Side-chain swaps in a nanobody against YoeB

The target was a putative bacterial mRNA interferase, YoeB: MKRERKRVAIFQPEFREDLRFWGKTERSAAIRVLDLIEAAMRDPLEGPGKPEPLRYLLAGCWSRRVTQEHRLVYRVTDEAIDFLQARYHY

The starting nanobody was: QVQLQESGGGLVQAGGSLRLSCAASAAIRSFSVVGWYRQAPGKERAAAAAALSNGRTYAADSVKGRFTISRDNAKNTVYLQMNSLKPEDTAVYYCAASHGLSDNLPYWGQGTQVTVSS

Predicted starting complex, target first:
Amino acid sequence: MKRERKRVAIFQPEFREDLRFWGKTERSAAIRVLDLIEAAMRDPLEGPGKPEPLRYLLAGCWSRRVTQEHRLVYRVTDEAIDFLQARYHY
Amino acid sequence: QVQLQESGGGLVQAGGSLRLSCAASAAIRSFSVVGWYRQAPGKERAAAAAALSNGRTYAADSVKGRFTISRDNAKNTVYLQMNSLKPEDTAVYYCAASHGLSDNLPYWGQGTQVTVSS
């Protein structure tokens, strides 16, 4: 049986601020962000929230939909998933 | 049709600082992302720093804590402050801007040379 790649989760300060914002203002979004983190840790490239690879200046990063207006953005490496933000869209 | 013009490159000793500027012919607030790529001799062009329209910034691990990107929307200019420069920062630095994060091709400047001597 092949072992799946195991990564650590890194929560950057901006991401932690965004999660605190959701916890204070819209608890359902905070729970959604937690659900998306768990989904990204299982499979960073597929799953809920319509994962989309970012390109060019943000190559190596991915986004998933938190709400219609907000995105979870994370960077995927061999060793880690680096959660960068959970607020705002472009 | 958008033009980006870099300036501020040059020769600097290790440990020194430089500030790169990028003047845009279109309003920089209209771009979802603006930033800087660099290309060292014999290497692929790689993103160094990016600023998003929401005010968030990102930097490559190799320059994190040393390089700071900023926008000045009133002057229609993007800046890259480079501190604690190392010889490995020697590269041509290109300003770039894009209307999207995933499906738009970026606009590019012509590049400005930064050379860091040891």

Numbering runs sequentially along each chain, and residues are the binder's unless marked as the target's. All structures and binding outcomes here were computed, with no experiment behind them.

The starting design sat against the target's Leu54 to Leu58 loop. Val33 in CDR1 and framework Tyr37 and Ala47 packed on target Leu57, and Tyr37 also hydrogen-bonded to its backbone. Leu52 and Tyr58 in CDR2 met target Leu58, while CDR3 covered target Glu52, Leu54, Tyr56 and Leu58. Arg56 lay against target Glu14, and framework Asp61 formed a salt bridge with target Arg75.

Trial 1 combined S32N and V34L in CDR1, where Ser32 grazed target Tyr90 and Val34 grazed target Leu57. The model expected binding to fall. No reliable pose emerged, so the loss could not be traced to a contact or to either swap.

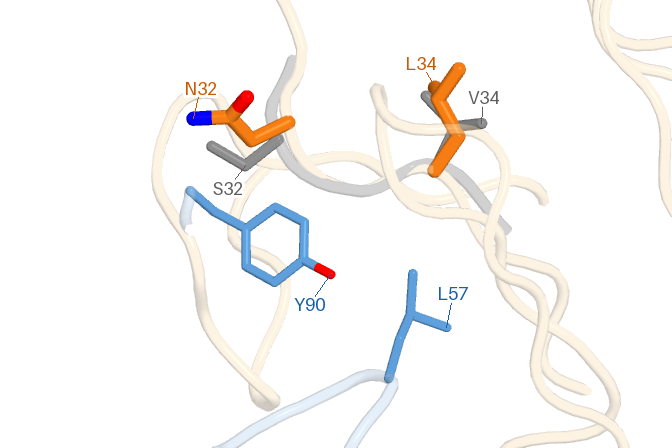
S32N and V34L near target Leu57 and Tyr90, with old side chains gray, new ones orange and target residues blue. In every panel, a dashed line is a polar contact in that particular model; some don't hold up in repeat predictions, and the text doesn't count them.

Trial 2 made Y58R in CDR2, replacing a ring that rested on target Leu58. Checked in silico, it looked like a downgrade. The pose was uncertain, though trading an aromatic contact for a positive charge near target Arg75 may have been costly.

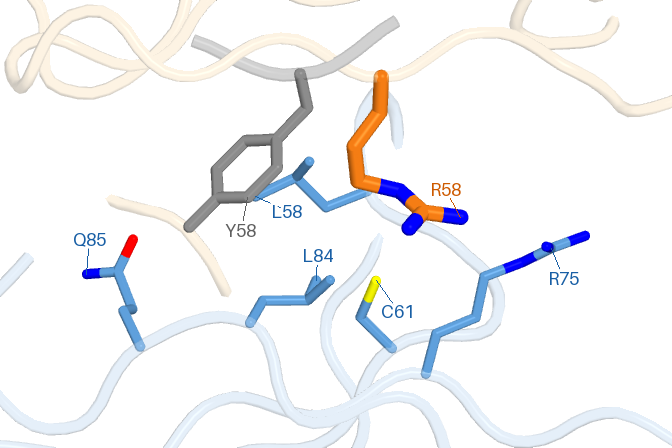
Y58R with target Leu58, Cys61 and Arg75.

Trial 3 made H99L at a CDR3 position with no lasting target contact. The starting design was predicted to remain the better binder. The variant could not be placed with confidence, and contacts did not explain the drop.

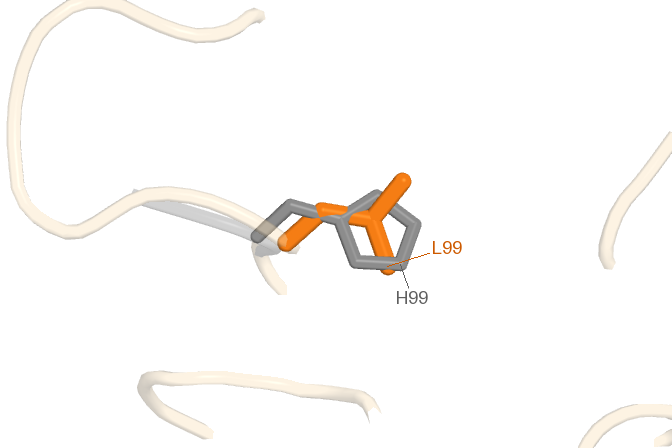
H99L, with no target residue close enough to draw.

Trial 4 made L105E in CDR3, where the leucine packed on target Tyr56. With this swap, the modelled complex was far more stable, and L105E was carried forward. Glutamate kept the tyrosine contact, and Arg56 gained a hydrogen bond to target Gln12. A negative charge may suit a loop containing target Arg55, although no salt bridge appeared there.

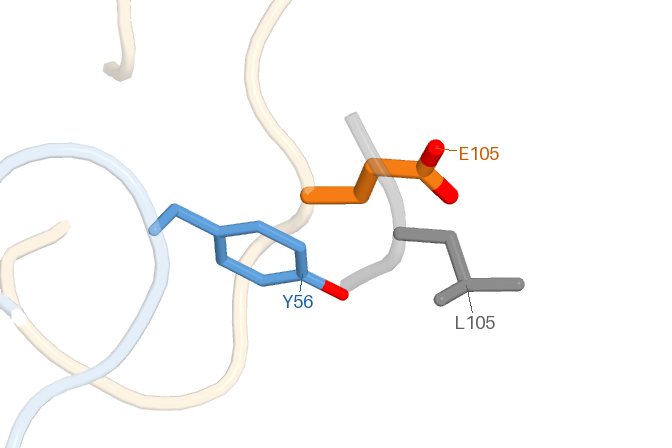
L105E beside target Tyr56.

Trial 5 made S30G in CDR1, where the serine had no consistent partner. It was expected to leave binding about as it was, and was not kept. Glycine found no partner either, suggesting that the hydroxyl had contributed little.

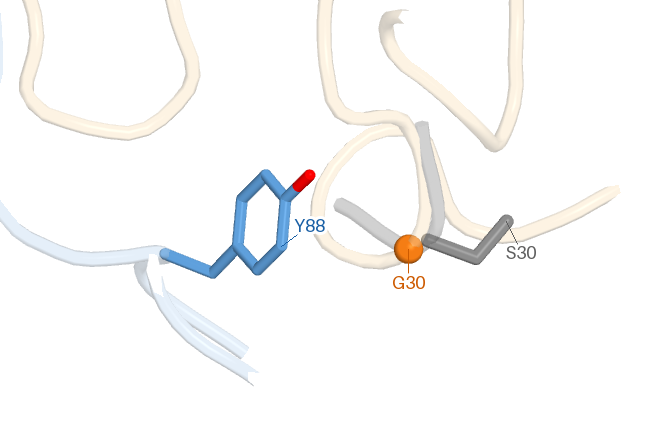
S30G near target Tyr88.

Trial 6 made S102G in CDR3, removing a serine that hydrogen-bonded to target Glu52. The model expected binding to hold, and the serine stayed. Glycine formed a backbone-to-backbone hydrogen bond with target Arg55, perhaps offsetting the lost one.

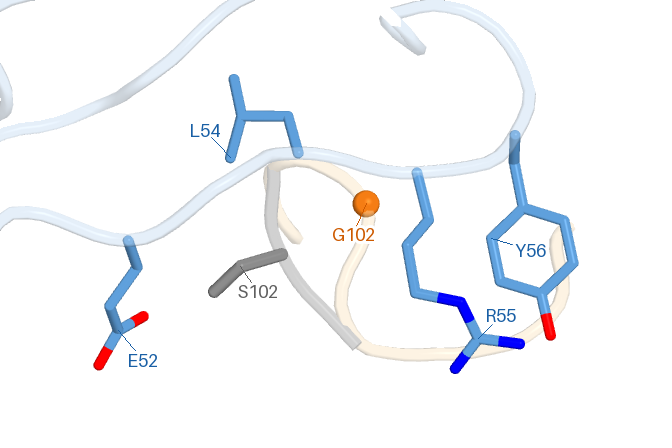
S102G with target Glu52 and Arg55.

Trial 7 paired G55S and R56K in CDR2. Gly55 brushed target Glu14, while Arg56 packed on target Gln12, Glu14 and Leu84, hydrogen-bonding to the first and salt-bridging to the second. In silico, the pair looked like a large downgrade. No dependable pose remained. Lysine kept the charge without arginine's broad, flat end, but serine could equally have disturbed the loop.

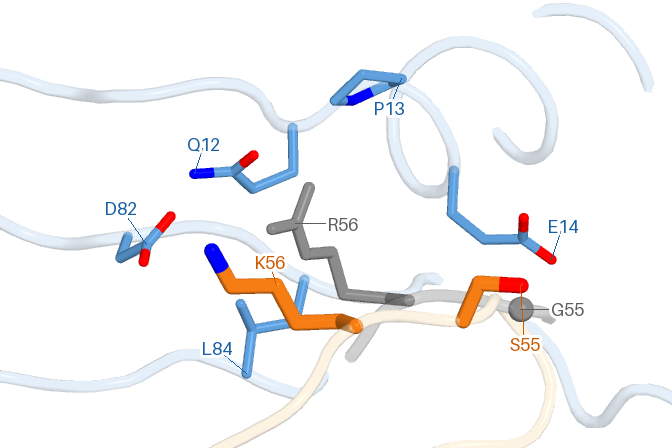
G55S and R56K with target Gln12, Glu14 and Leu84.

Trial 8 paired R56Y and Y58R. Arg56 held the contacts just described, and Tyr58 packed on target Leu58 and Cys61 and hydrogen-bonded to the backbone of target Leu57. The best design so far was predicted to be outperformed, and both swaps were kept.

The new Tyr56 covered target Gln12, Glu14 and Leu84 without a salt bridge. Arg58 hydrogen-bonded to the backbone of target Leu57 and Ala59, despite lying near the like charge of target Arg75. Ala96 left target Leu57, and Ser102 lost its bond to target Glu52. Since Y58R alone had hurt the starting design, its effect probably depended on the accompanying tyrosine or on Glu105.

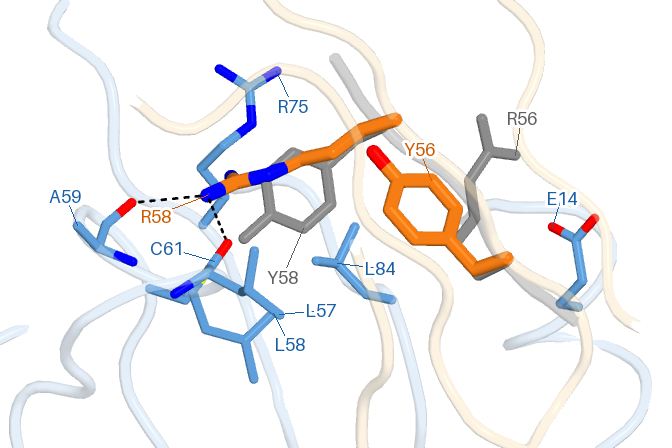
R56Y and Y58R with target Glu14, Leu57, Ala59, Arg75 and Leu84.

Trial 9 made G55S alone, at the glycine skimming target Glu14. The modelled complex was far less stable. Serine still only skimmed that glutamate, but the binder shifted. Ser53 bonded to target Glu14, Ala47 met target Leu57 and Tyr56 met target Leu58, while Val33 and Tyr37 lost their hold on the target loop. CDR2 may have needed a backbone shape that glycine adopts most easily, which would also fit trial 7.

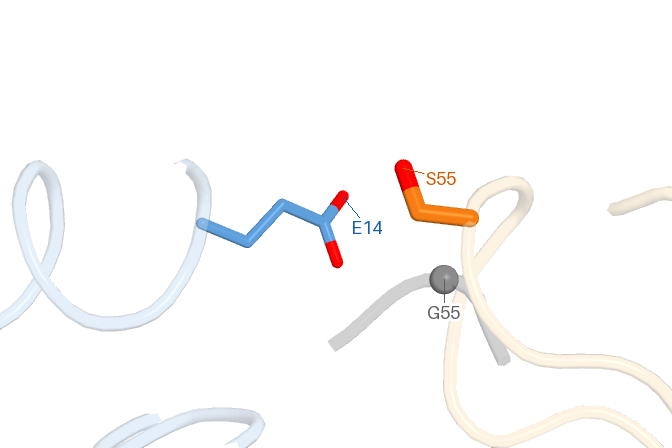
G55S beside target Glu14, with the old binder laid onto the new pose.

Trial 10 combined F31K and V33I in CDR1. Phe31 lightly touched target Tyr88, and Val33 packed on target Leu57 and Leu58. The pair was expected to weaken binding. Isoleucine kept both leucine contacts, and Lys31 and Leu101 reached target Tyr88. However, Ser30 and Ser32 lost that tyrosine and Arg29 left target Tyr90, suggesting a poorer fit of CDR1 against the target's tail.

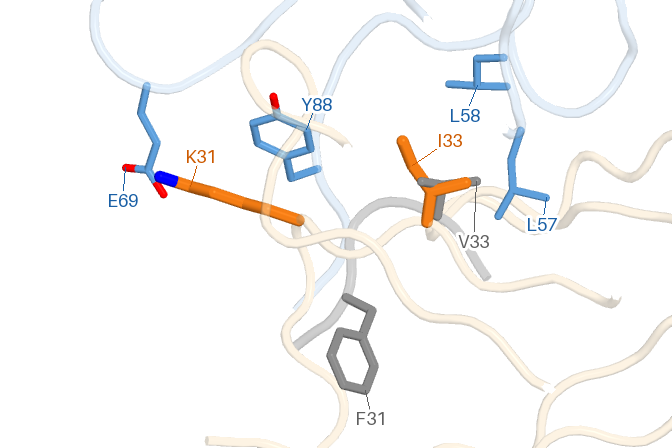
F31K and V33I with target Leu57, Leu58 and Tyr88.

Trial 11 made N104D in CDR3, where asparagine just reached target Tyr56. The model expected little change in binding, and the swap was dropped. Asp104 bonded to that tyrosine through its backbone, which required no particular side chain, and Ser102 regained its bond to target Glu52.

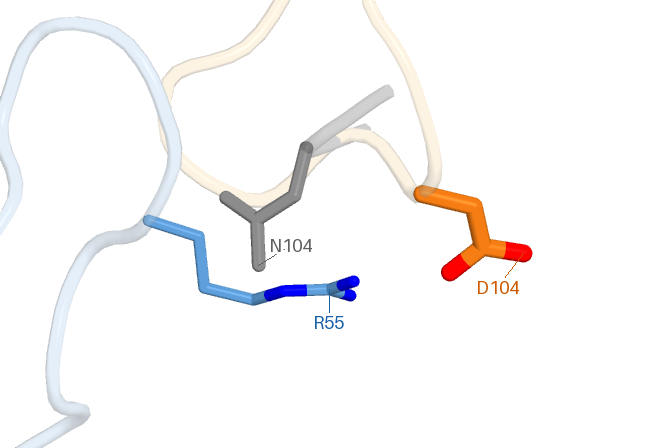
N104D near target Arg55, with the old binder laid onto the new pose.

Trial 12 made S102T, at a serine now only brushing target Glu52. Checked in silico, it looked like a wash and was not kept. Threonine packed on the glutamate, but as with glycine earlier, the position seemed tolerant of small residues.

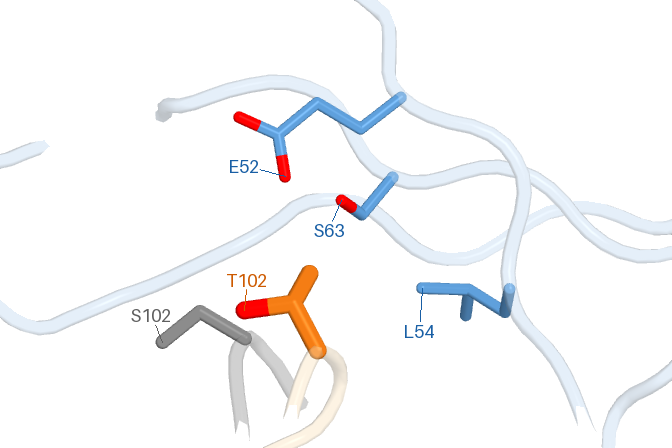
S102T with target Glu52, Leu54 and Ser63.

Trial 13 made G35L at the end of CDR1, where glycine lay at the edge of target Leu57. The best design so far was predicted to stay ahead. Leucine added no real packing. Ser102 bonded to target Glu52, but Val33 and Tyr37 lost their packing and hydrogen bond, respectively, with target Leu57, and Arg58 lost its bond to target Ala59. The bulk probably displaced the target loop.

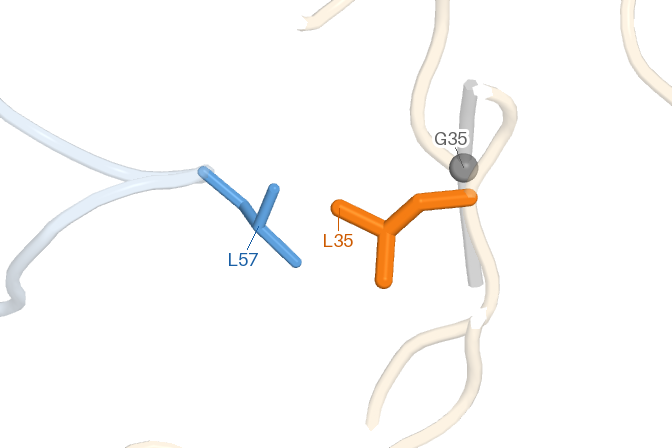
G35L beside target Leu57.

Trial 14 made S30K, where the serine's backbone now hydrogen-bonded to target Tyr88. The modelled complex was about as stable as before, so the serine stayed. Lysine made no lasting contact, Ser53 left target Tyr88 and Asn54 left target Glu14, apparently at little cost.

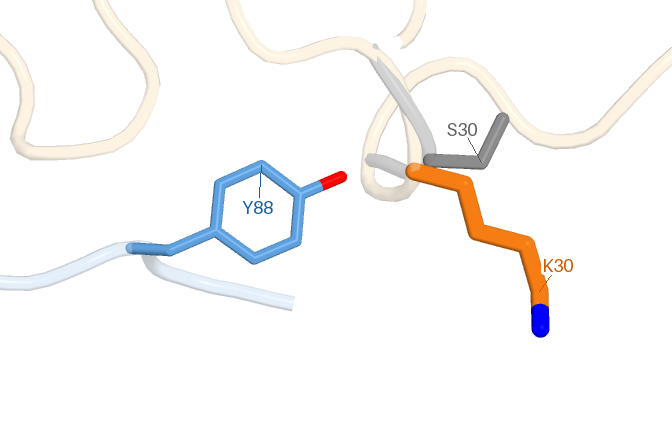
S30K near target Tyr88.

Trial 15 combined A50M in CDR2 with G100H in CDR3. Ala50 packed on target Leu57, and Gly100 had no regular contact. The pair was expected to improve binding, and both were carried forward. Methionine spanned target Leu57 and Leu58, and Leu101 gained target Val73, although His100 found no steady partner and Arg58 lost its bonds to the target backbone. Fuller hydrophobic packing was a plausible cause, but neither swap was tested alone.

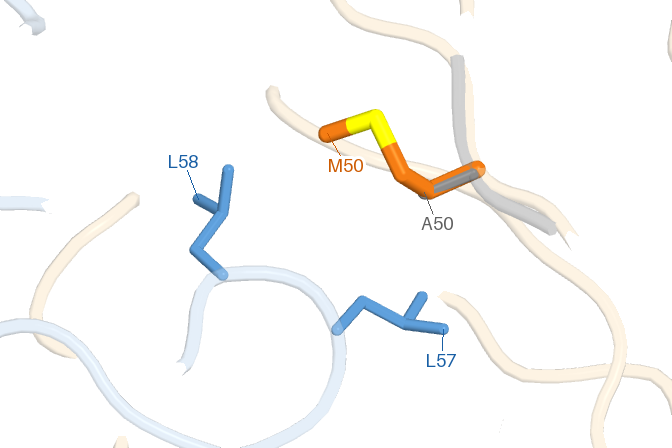
A50M with target Leu57 and Leu58.

Trial 16 made G35V, at the glycine bordering target Leu57. The model expected binding to fall. Val35 and Ala96 packed on that leucine, Leu101 on target Leu58 and Asn104 on target Tyr56. Yet Met50 lost both leucines and Tyr37 lost its bond to the backbone of target Leu57, so the new packing seemed to displace better contacts.

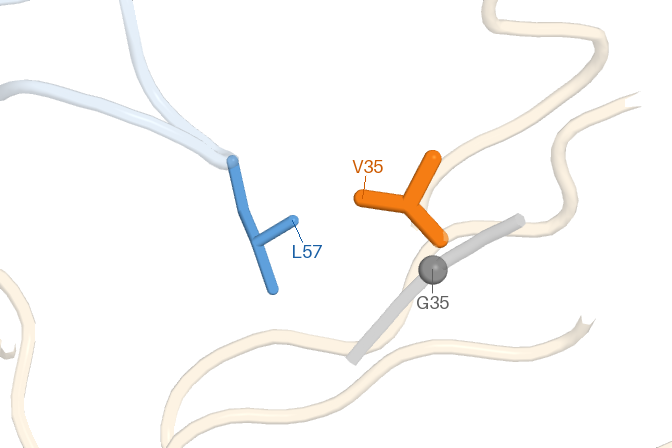
G35V beside target Leu57.

Trial 17 paired G35W with N104S. Gly35 lay just within reach of target Leu57, and Asn104 bonded through its backbone to target Tyr56. In silico, this looked like a large downgrade. Serine preserved that bond and tryptophan packed on target Leu57, but Val33 lost both leucines and Tyr37 again lost its bond to target Leu57. The earlier position 35 trials pointed to crowding, though N104S was not isolated.

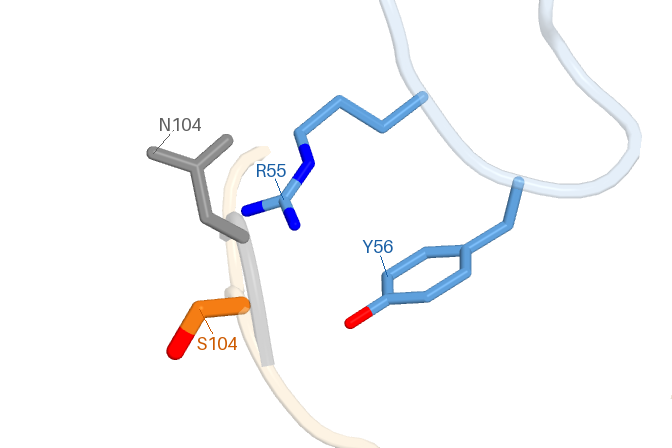
N104S with target Arg55 and Tyr56.

The best design overall came from trial 15 and carried A50M, R56Y, Y58R, G100H and L105E. It had a confidently modelled interface and was predicted to bind far better than the start: QVQLQESGGGLVQAGGSLRLSCAASAAIRSFSVVGWYRQAPGKERAAAAMALSNGYTRAADSVKGRFTISRDNAKNTVYLQMNSLKPEDTAVYYCAASHHLSDNEPYWGQGTQVTVSS

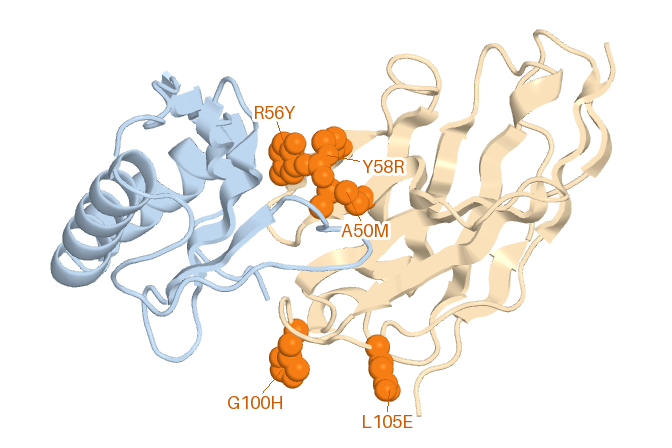
The final complex, with the target pale blue, the binder pale orange and changed side chains as orange spheres.

The predictions favored hydrophobic cover for target Leu57 and Leu58, supplied by Val33, Met50 and Leu52, with Tyr37 hydrogen-bonding to the backbone of target Tyr56 and Leu57. Leu101 extended the packing to target Leu54, Arg71 and Val73, and Pro106 rested on target Tyr56. A broad side chain at position 56 suited target Gln12, Glu14 and Leu84. Polar Ser53 and Asn54 bonded around target Asp18, Gln85 and His89, while CDR1 held target Tyr88 and Tyr90.

Glutamate at 105 gave the largest predicted gain, though it was not among the final design's main contacts. Tyr56 with Arg58, and Met50 with His100, were supported only as pairs. Positions 30 and 102 tolerated the swaps tried, as 104 did aspartate. The predictions argued against serine at 55, leucine at 99, Arg58 on its own and the paired CDR1 swaps. They favored keeping glycine at 35, where every larger residue tried came with the loss of Tyr37's bond to target Leu57.